Engineer: What surface of the target does this nanobody cover?

Analyst: It covers a patch of strands and neighbouring loops on large ribosomal subunit protein bL21 from Desulfovibrionales, where nonpolar side chains lie among polar and charged ones. The structures and the changes in binding are all computed, and no measurement confirms them.

Engineer: Here is the target: MRYAIVESGGKQYRMEEGLSLKVDRIQAEPGTDVILDKVLMVGGENEAKAGQPYLPEASVACEVLEHGRDKKIIVFRFLRRKDSRKKQGHRQEFTRVKVKSIQA

And the starting binder: EVQLVESGGGLVQPGGSLTLSCAASGFTFSSYTMAWYRQAPGKKRELVAGITTVSGTYFMDSVKGRFTISRDNAKNSVYLQMNSLRAEDTAVYYCAAQPPPRVSRGPPEEYWGQGTLVTVSS

Numbering is sequential along each chain and follows no antibody scheme. Each mutant is made from the running best, initially the starting binder. What does Y58R in CDR2 do?

Analyst: The modelled interaction is about unchanged, so the edit is not kept. Like the tyrosine, arginine rests against target Ile35, Ala61 and Gln103, and it adds hydrogen bonds to target Ser59 and Ser101. Nearby, the binder's backbone loses more hydrogen bonds than it gains, which may cancel the benefit.

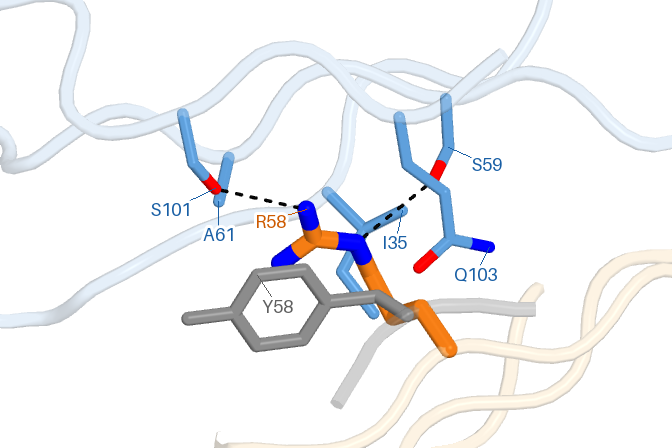
Y58R with target Ile35, Ser59, Ser101 and Gln103, showing the old side chain in gray, the new in orange and target residues in blue. Here and below, any dashes link polar atoms that lie close in one sampled model; some don't hold up in repeat predictions, and the text doesn't count them.

Engineer: And T53H, also in CDR2?

Analyst: That weakens the modelled interaction. The threonine only grazes target Asp37, and the mutant has no reliable predicted placement, so contacts cannot explain the loss.

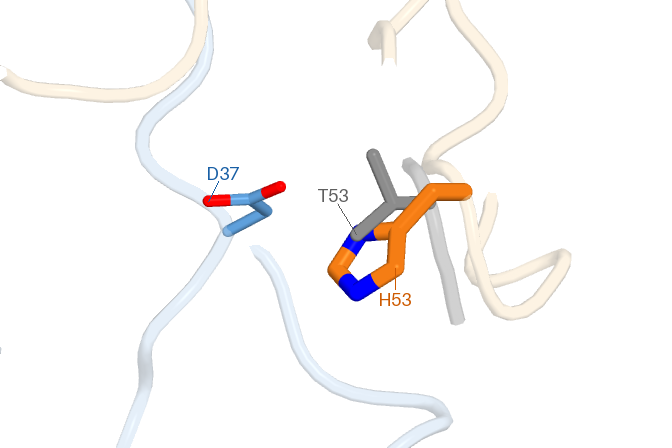
T53H beside target Asp37.

Engineer: What about Y58R/P101D/P108A, spanning CDR2 and CDR3?

Analyst: The modelled interaction gets stronger, and all three edits enter the running best. Binder Arg58 again bonds to target Ser59 and Ser101, now including the Ser59 backbone. Binder Asp101 hydrogen-bonds to the backbone of target Gly9, which the proline only brushed, while position 108 still just skims target Gln27. Since Y58R alone is neutral, the CDR3 edits probably contribute, though their shares are unknown.

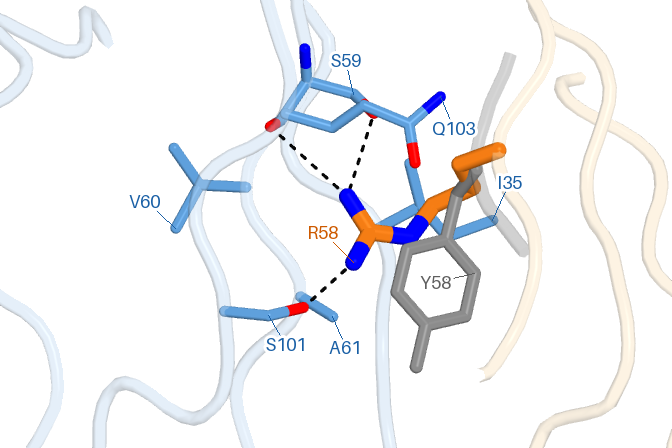
Y58R among target Ile35, Ser59, Ala61, Ser101 and Gln103.

Engineer: How does P99Y/A108L in CDR3 fare?

Analyst: The modelled interaction is much weaker. Leucine settles against target Gln27, but binder Pro99 loses its own contact there, and the tyrosine replacing it finds no lasting partner. Binder Gln98 also stops packing against target Ile35. Proline restricts the backbone, so losing it may unsettle the loop.

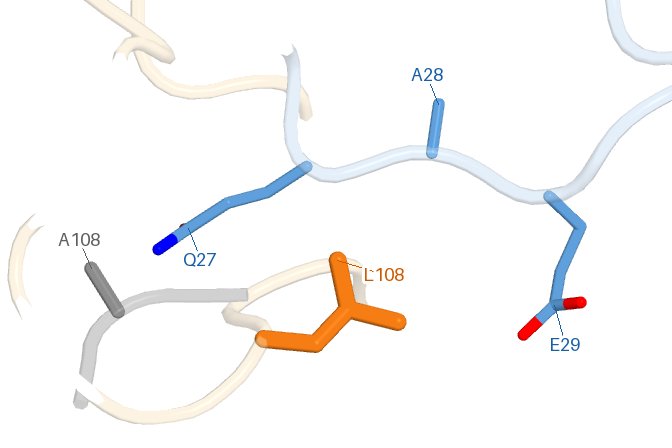
A108L near target Gln27, Ala28 and Glu29, with the old binder laid onto the new pose.

Engineer: Suppose R58Y puts the tyrosine back.

Analyst: The modelled interaction weakens, so arginine stays. Tyrosine still meets target Ala61 and Gln103 but gives up Ile35 and the bonds to Ser59 and Ser101. With this CDR3, then, arginine does help, plausibly because its long stem packs while its tip donates hydrogen bonds.

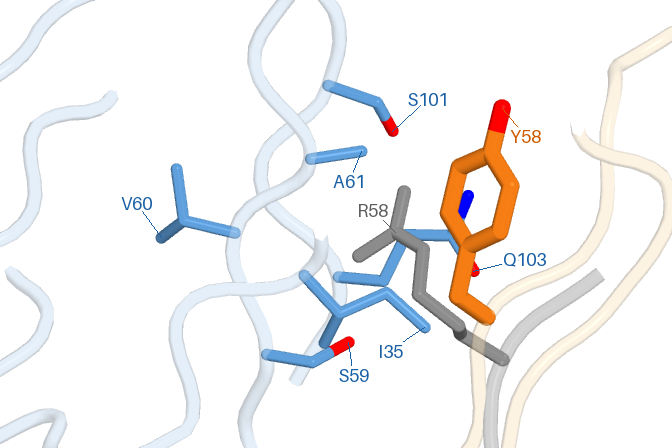
R58Y with target Ile35, Ser59, Ala61, Ser101 and Gln103.

Engineer: What happens with T52M in CDR2?

Analyst: It gives a weaker modelled interaction. Methionine keeps the threonine's contact with target Asp37 and also reaches target Ser59, so the extra contact does not pay. Perhaps a long nonpolar side chain suits these polar neighbours poorly.

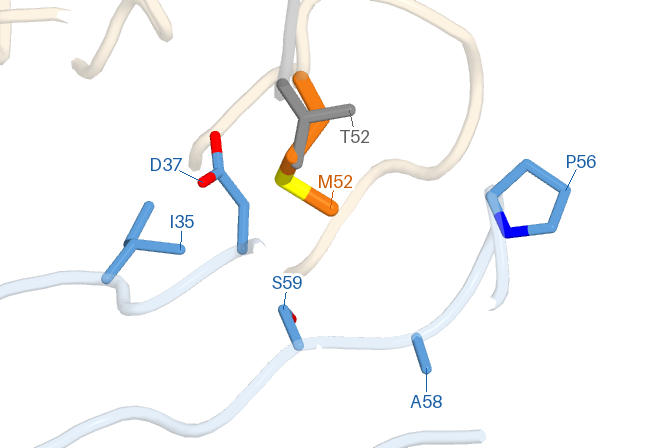
T52M near target Asp37, Pro56 and Ser59.

Engineer: And T33L/R58G, in CDR1 and CDR2?

Analyst: The modelled interaction weakens sharply, and the complex cannot be placed with confidence. Binder Thr33 had touched target Ile35 and hydrogen-bonded to target Asp37. Leucine's side chain cannot make that bond, and glycine has nothing to replace the arginine's contacts. Either edit could be responsible.

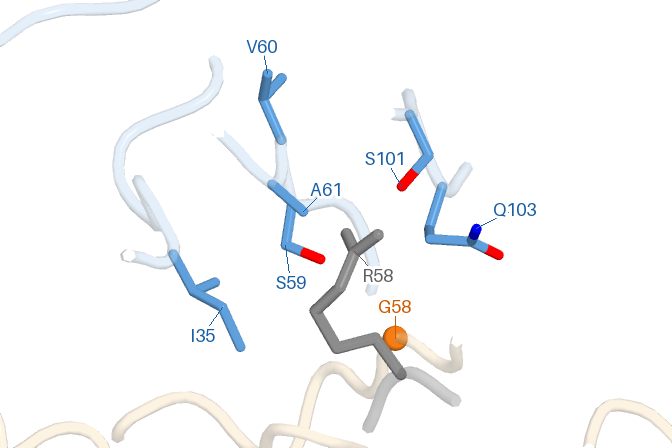
R58G facing target Ile35, Ser59, Ala61, Ser101 and Gln103.

Engineer: What does P99I do?

Analyst: It makes the modelled interaction far weaker. Isoleucine loses the proline's contact with target Gln27, and binder Gln98 again loses its packing against target Ile35. The same pattern accompanies tyrosine here, suggesting that proline holds CDR3 in a useful shape.

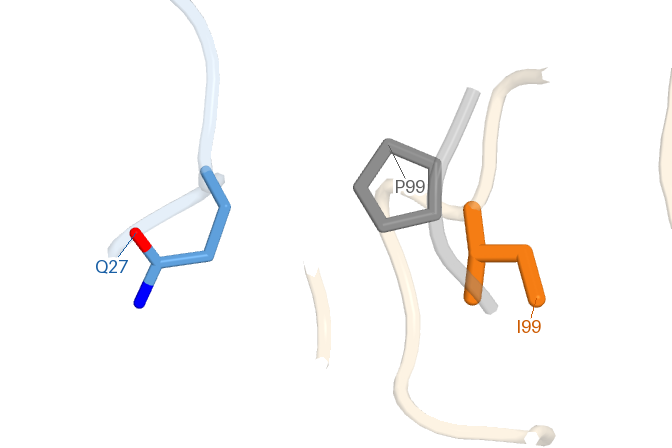
P99I beside target Gln27.

Engineer: How about T52A/E110N, in CDR2 and CDR3?

Analyst: A much weaker modelled interaction results, with no dependable pose. Binder Thr52 had leaned on target Asp37, while binder Glu110 lay against target Ala28 and bonded to the backbone of target Glu29. Both replacements are shorter and may not reach, but their effects cannot be separated.

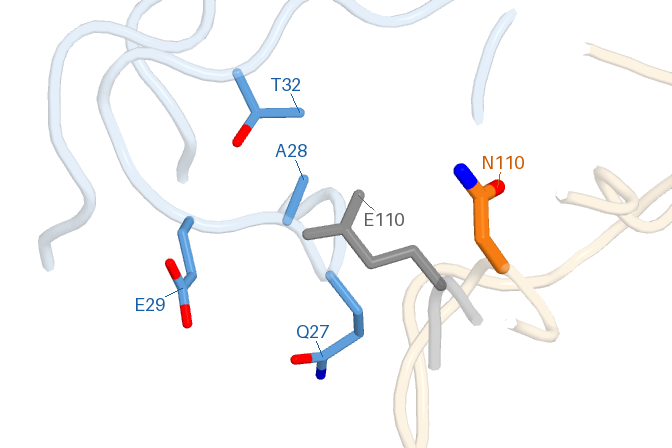
E110N near target Gln27, Ala28, Glu29 and Thr32.

Engineer: And R58P?

Analyst: The modelled interaction gets far weaker. Proline touches target Ile35 and Ser59, but the arginine's hydrogen bonds go, as does its packing against target Ala61 and Gln103. Proline has neither a long reach nor a backbone hydrogen to donate, which probably accounts for the loss.

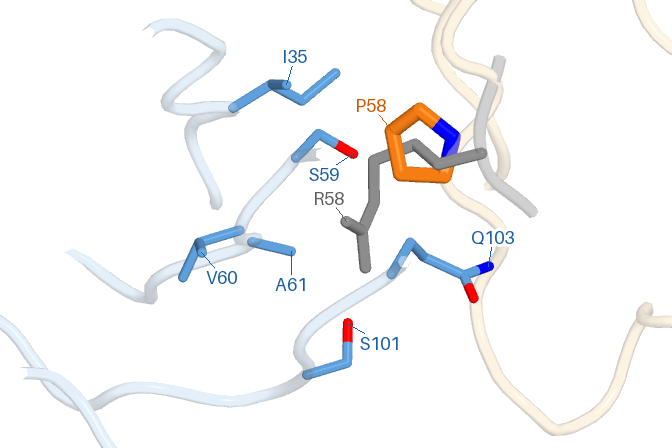
R58P among target Ile35, Ser59, Ala61, Ser101 and Gln103.

Engineer: What comes of G50F/T52K/E110K, across CDR2 and CDR3?

Analyst: The modelled interaction is greatly weakened, and the new contacts are too uncertain to read. Binder Gly50 lies just within reach of target Ile35, so a ring there may crowd the interface. The lysines also replace side chains that met target Asp37 and Ala28, so no single edit takes the blame.

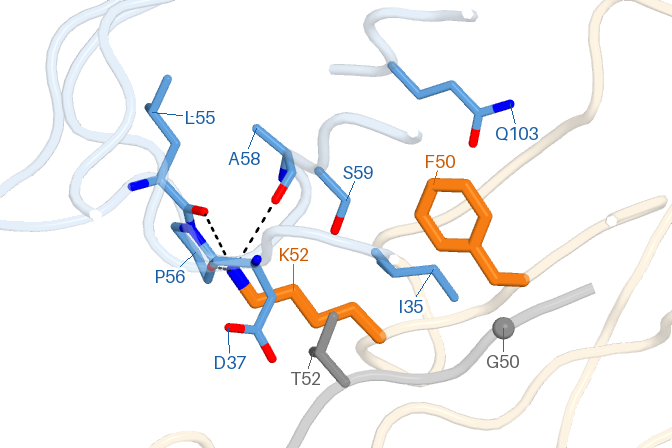
T52K and G50F near target Ile35, Asp37, Pro56 and Ser59.

Engineer: And G50M/R58M/Q98F, in the same loops?

Analyst: Here too the modelled interaction is far weaker, without a trustworthy pose. Methionine lacks the arginine's hydrogen-bonding tip, and phenylalanine cannot reproduce the bond from binder Gln98 to the backbone of target Ile35. Bulk at binder position 50 may add to the cost.

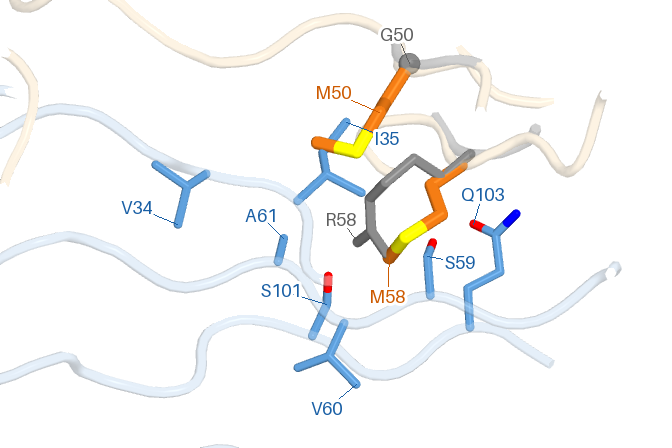
R58M and G50M near target Val34, Ile35, Ser59 and Ser101, with the mutant laid onto the earlier design's pose.

Engineer: What about G50I/E110N?

Analyst: The modelled interaction weakens steeply, and the binder's placement is unresolved. Branched isoleucine may not fit beside target Ile35, and asparagine may miss the glutamate's contacts with target Ala28 and Glu29. The mutants that enlarge binder Gly50 all fare badly, though each carries other edits.

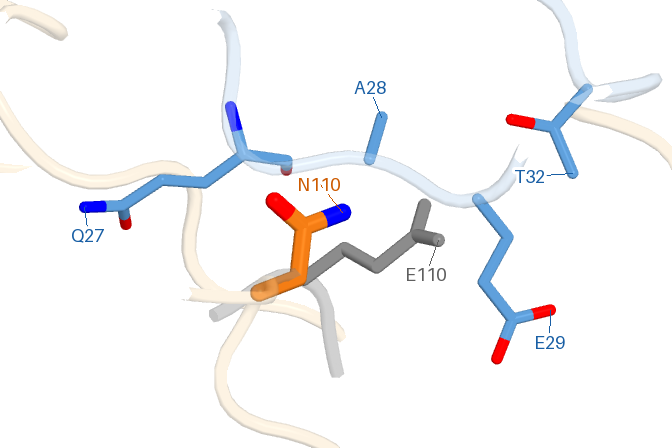
E110N beside target Gln27, Ala28, Glu29 and Thr32.

Engineer: How does D101T/R105W/E110N do, all within CDR3?

Analyst: It leaves the modelled interaction much weaker, again with no reliable structure. The edits put at risk the bonds from binder Asp101 to target Gly9 and from binder Glu110 to target Glu29, whereas binder Arg105 had no consistent target partner. E110N recurs among large losses but never appears alone.

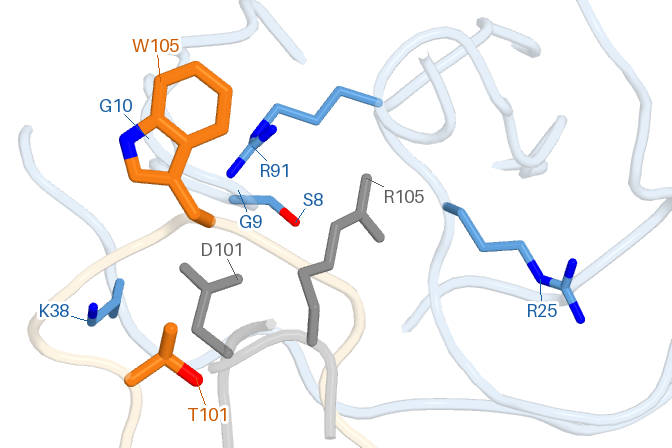
D101T and R105W with target Ser8, Gly9, Arg25, Lys38 and Arg91.

Engineer: And E110Y?

Analyst: The modelled interaction strengthens, making this the running best. Tyrosine gives up the bond to the backbone of target Glu29, keeps target Ala28 and gains target Val34. Covering those nonpolar side chains with a ring appears to be worth more than the lost bond.

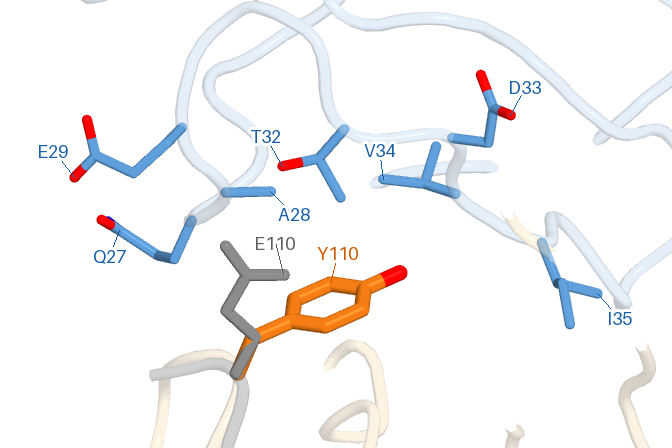
E110Y among target Ala28, Glu29, Thr32 and Val34.

Engineer: What does A108H/Y110F do?

Analyst: The modelled interaction gets stronger again, and both edits carry forward. Phenylalanine holds on to target Ala28 and Val34 and adds Thr32, although binder Thr33 loses its bond to target Asp37. Histidine, like alanine, only brushes target Gln27. The contacts point toward a better fit for the ring, but neither edit is isolated.

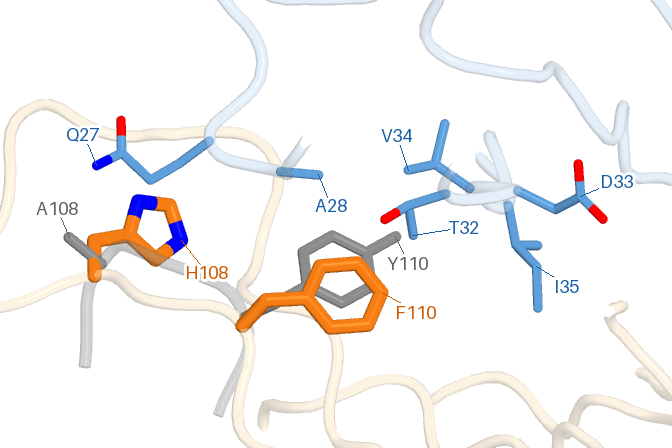
Y110F and A108H near target Gln27, Ala28, Thr32 and Val34.

Engineer: How about R58Y/Q98R/F110E?

Analyst: That makes the modelled interaction far weaker. Binder Tyr58 keeps the packing but lacks the bonds to target Ser59 and Ser101. Binder Arg98 stays against target Val34 but leaves Ile35, bonding to the target's Gln27 backbone instead. Glutamate makes only glancing contact where the ring had covered target Ala28, Thr32 and Val34. Any of these losses may contribute.

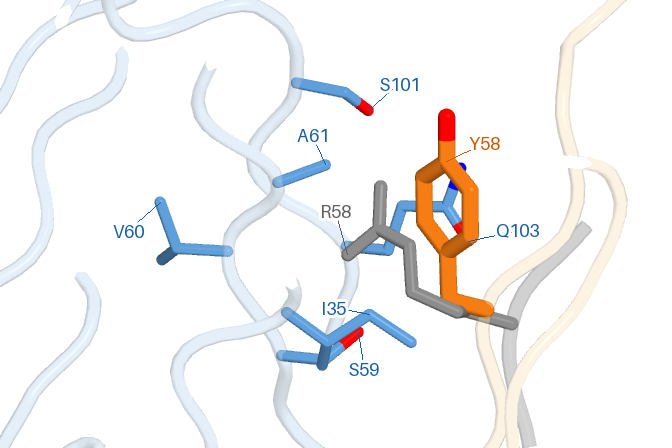
R58Y beside target Ile35, Ser59, Ala61, Ser101 and Gln103.

Engineer: And F59V/D101N/F110Y, in CDR2 and CDR3?

Analyst: The modelled interaction becomes much weaker. Binder Val59 loses the backbone hydrogen bond to target Gln103, and binder Tyr110 retains only target Val34. In the running best, binder Asp101 touches target Ser8, bonds to Gly9 and forms a salt bridge with Lys38, despite the target's like-charged Glu7 nearby. Neutral asparagine merely grazes Gly9. The charge may therefore matter, though the other edits cloud that inference.

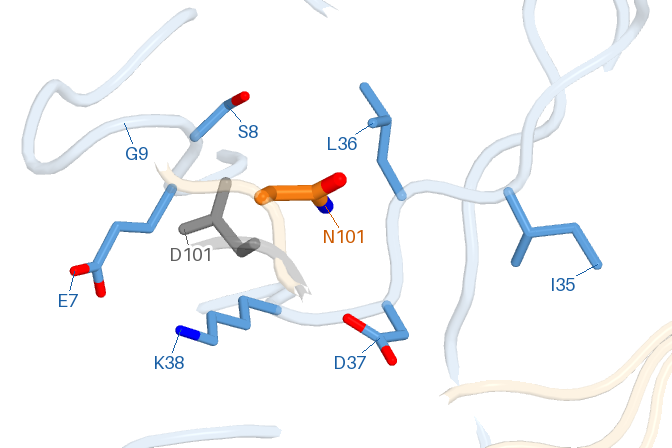
D101N near target Glu7, Ser8, Gly9 and Lys38.

Engineer: Which design ranks highest overall?

Analyst: The one carrying Y58R/P101D/P108H/E110F relative to the start. Its modelled interaction is far stronger than the starting binder's, and its interface is predicted with confidence.

Its sequence is: EVQLVESGGGLVQPGGSLTLSCAASGFTFSSYTMAWYRQAPGKKRELVAGITTVSGTRFMDSVKGRFTISRDNAKNSVYLQMNSLRAEDTAVYYCAAQPPDRVSRGPHEFYWGQGTLVTVSS

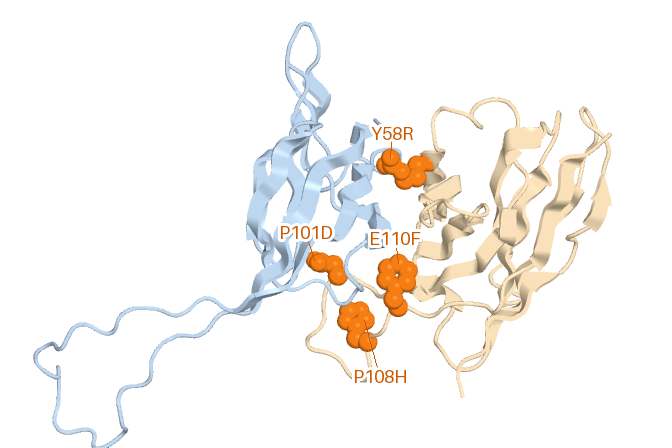
The whole final complex, with the target pale blue, the binder pale orange and the side chains that differ from the start as orange spheres.

Engineer: So what does this target want from a binder?

Analyst: The predictions favor nonpolar packing around target Val34 and Ile35, bordered by hydrogen bonds. At binder position 110 they favor an aromatic ring over target Ala28 and Val34, with phenylalanine in the best design. At 58 they favor arginine, which packs against target Ile35 while bonding to Ser59 and Ser101, although its advantage appears only alongside the edited CDR3. They also favor keeping binder Pro99, Thr52 and Thr53.

With less certainty, because the evidence comes from combined edits, they favor binder Asp101 near target Gly9 and Lys38, binder Gln98 against the backbone of target Ile35, and glycine at binder position 50. The binder's framework takes part too, though no edit probes it: Tyr37 and Leu47 meet target Asp33, Trp112 meets target Thr32, and Lys44 pairs with target Glu63.

The predictions argue against adding bulk at binder positions 50, 52 and 53, replacing the proline at 99, or removing the hydrogen-bonding tip at 58.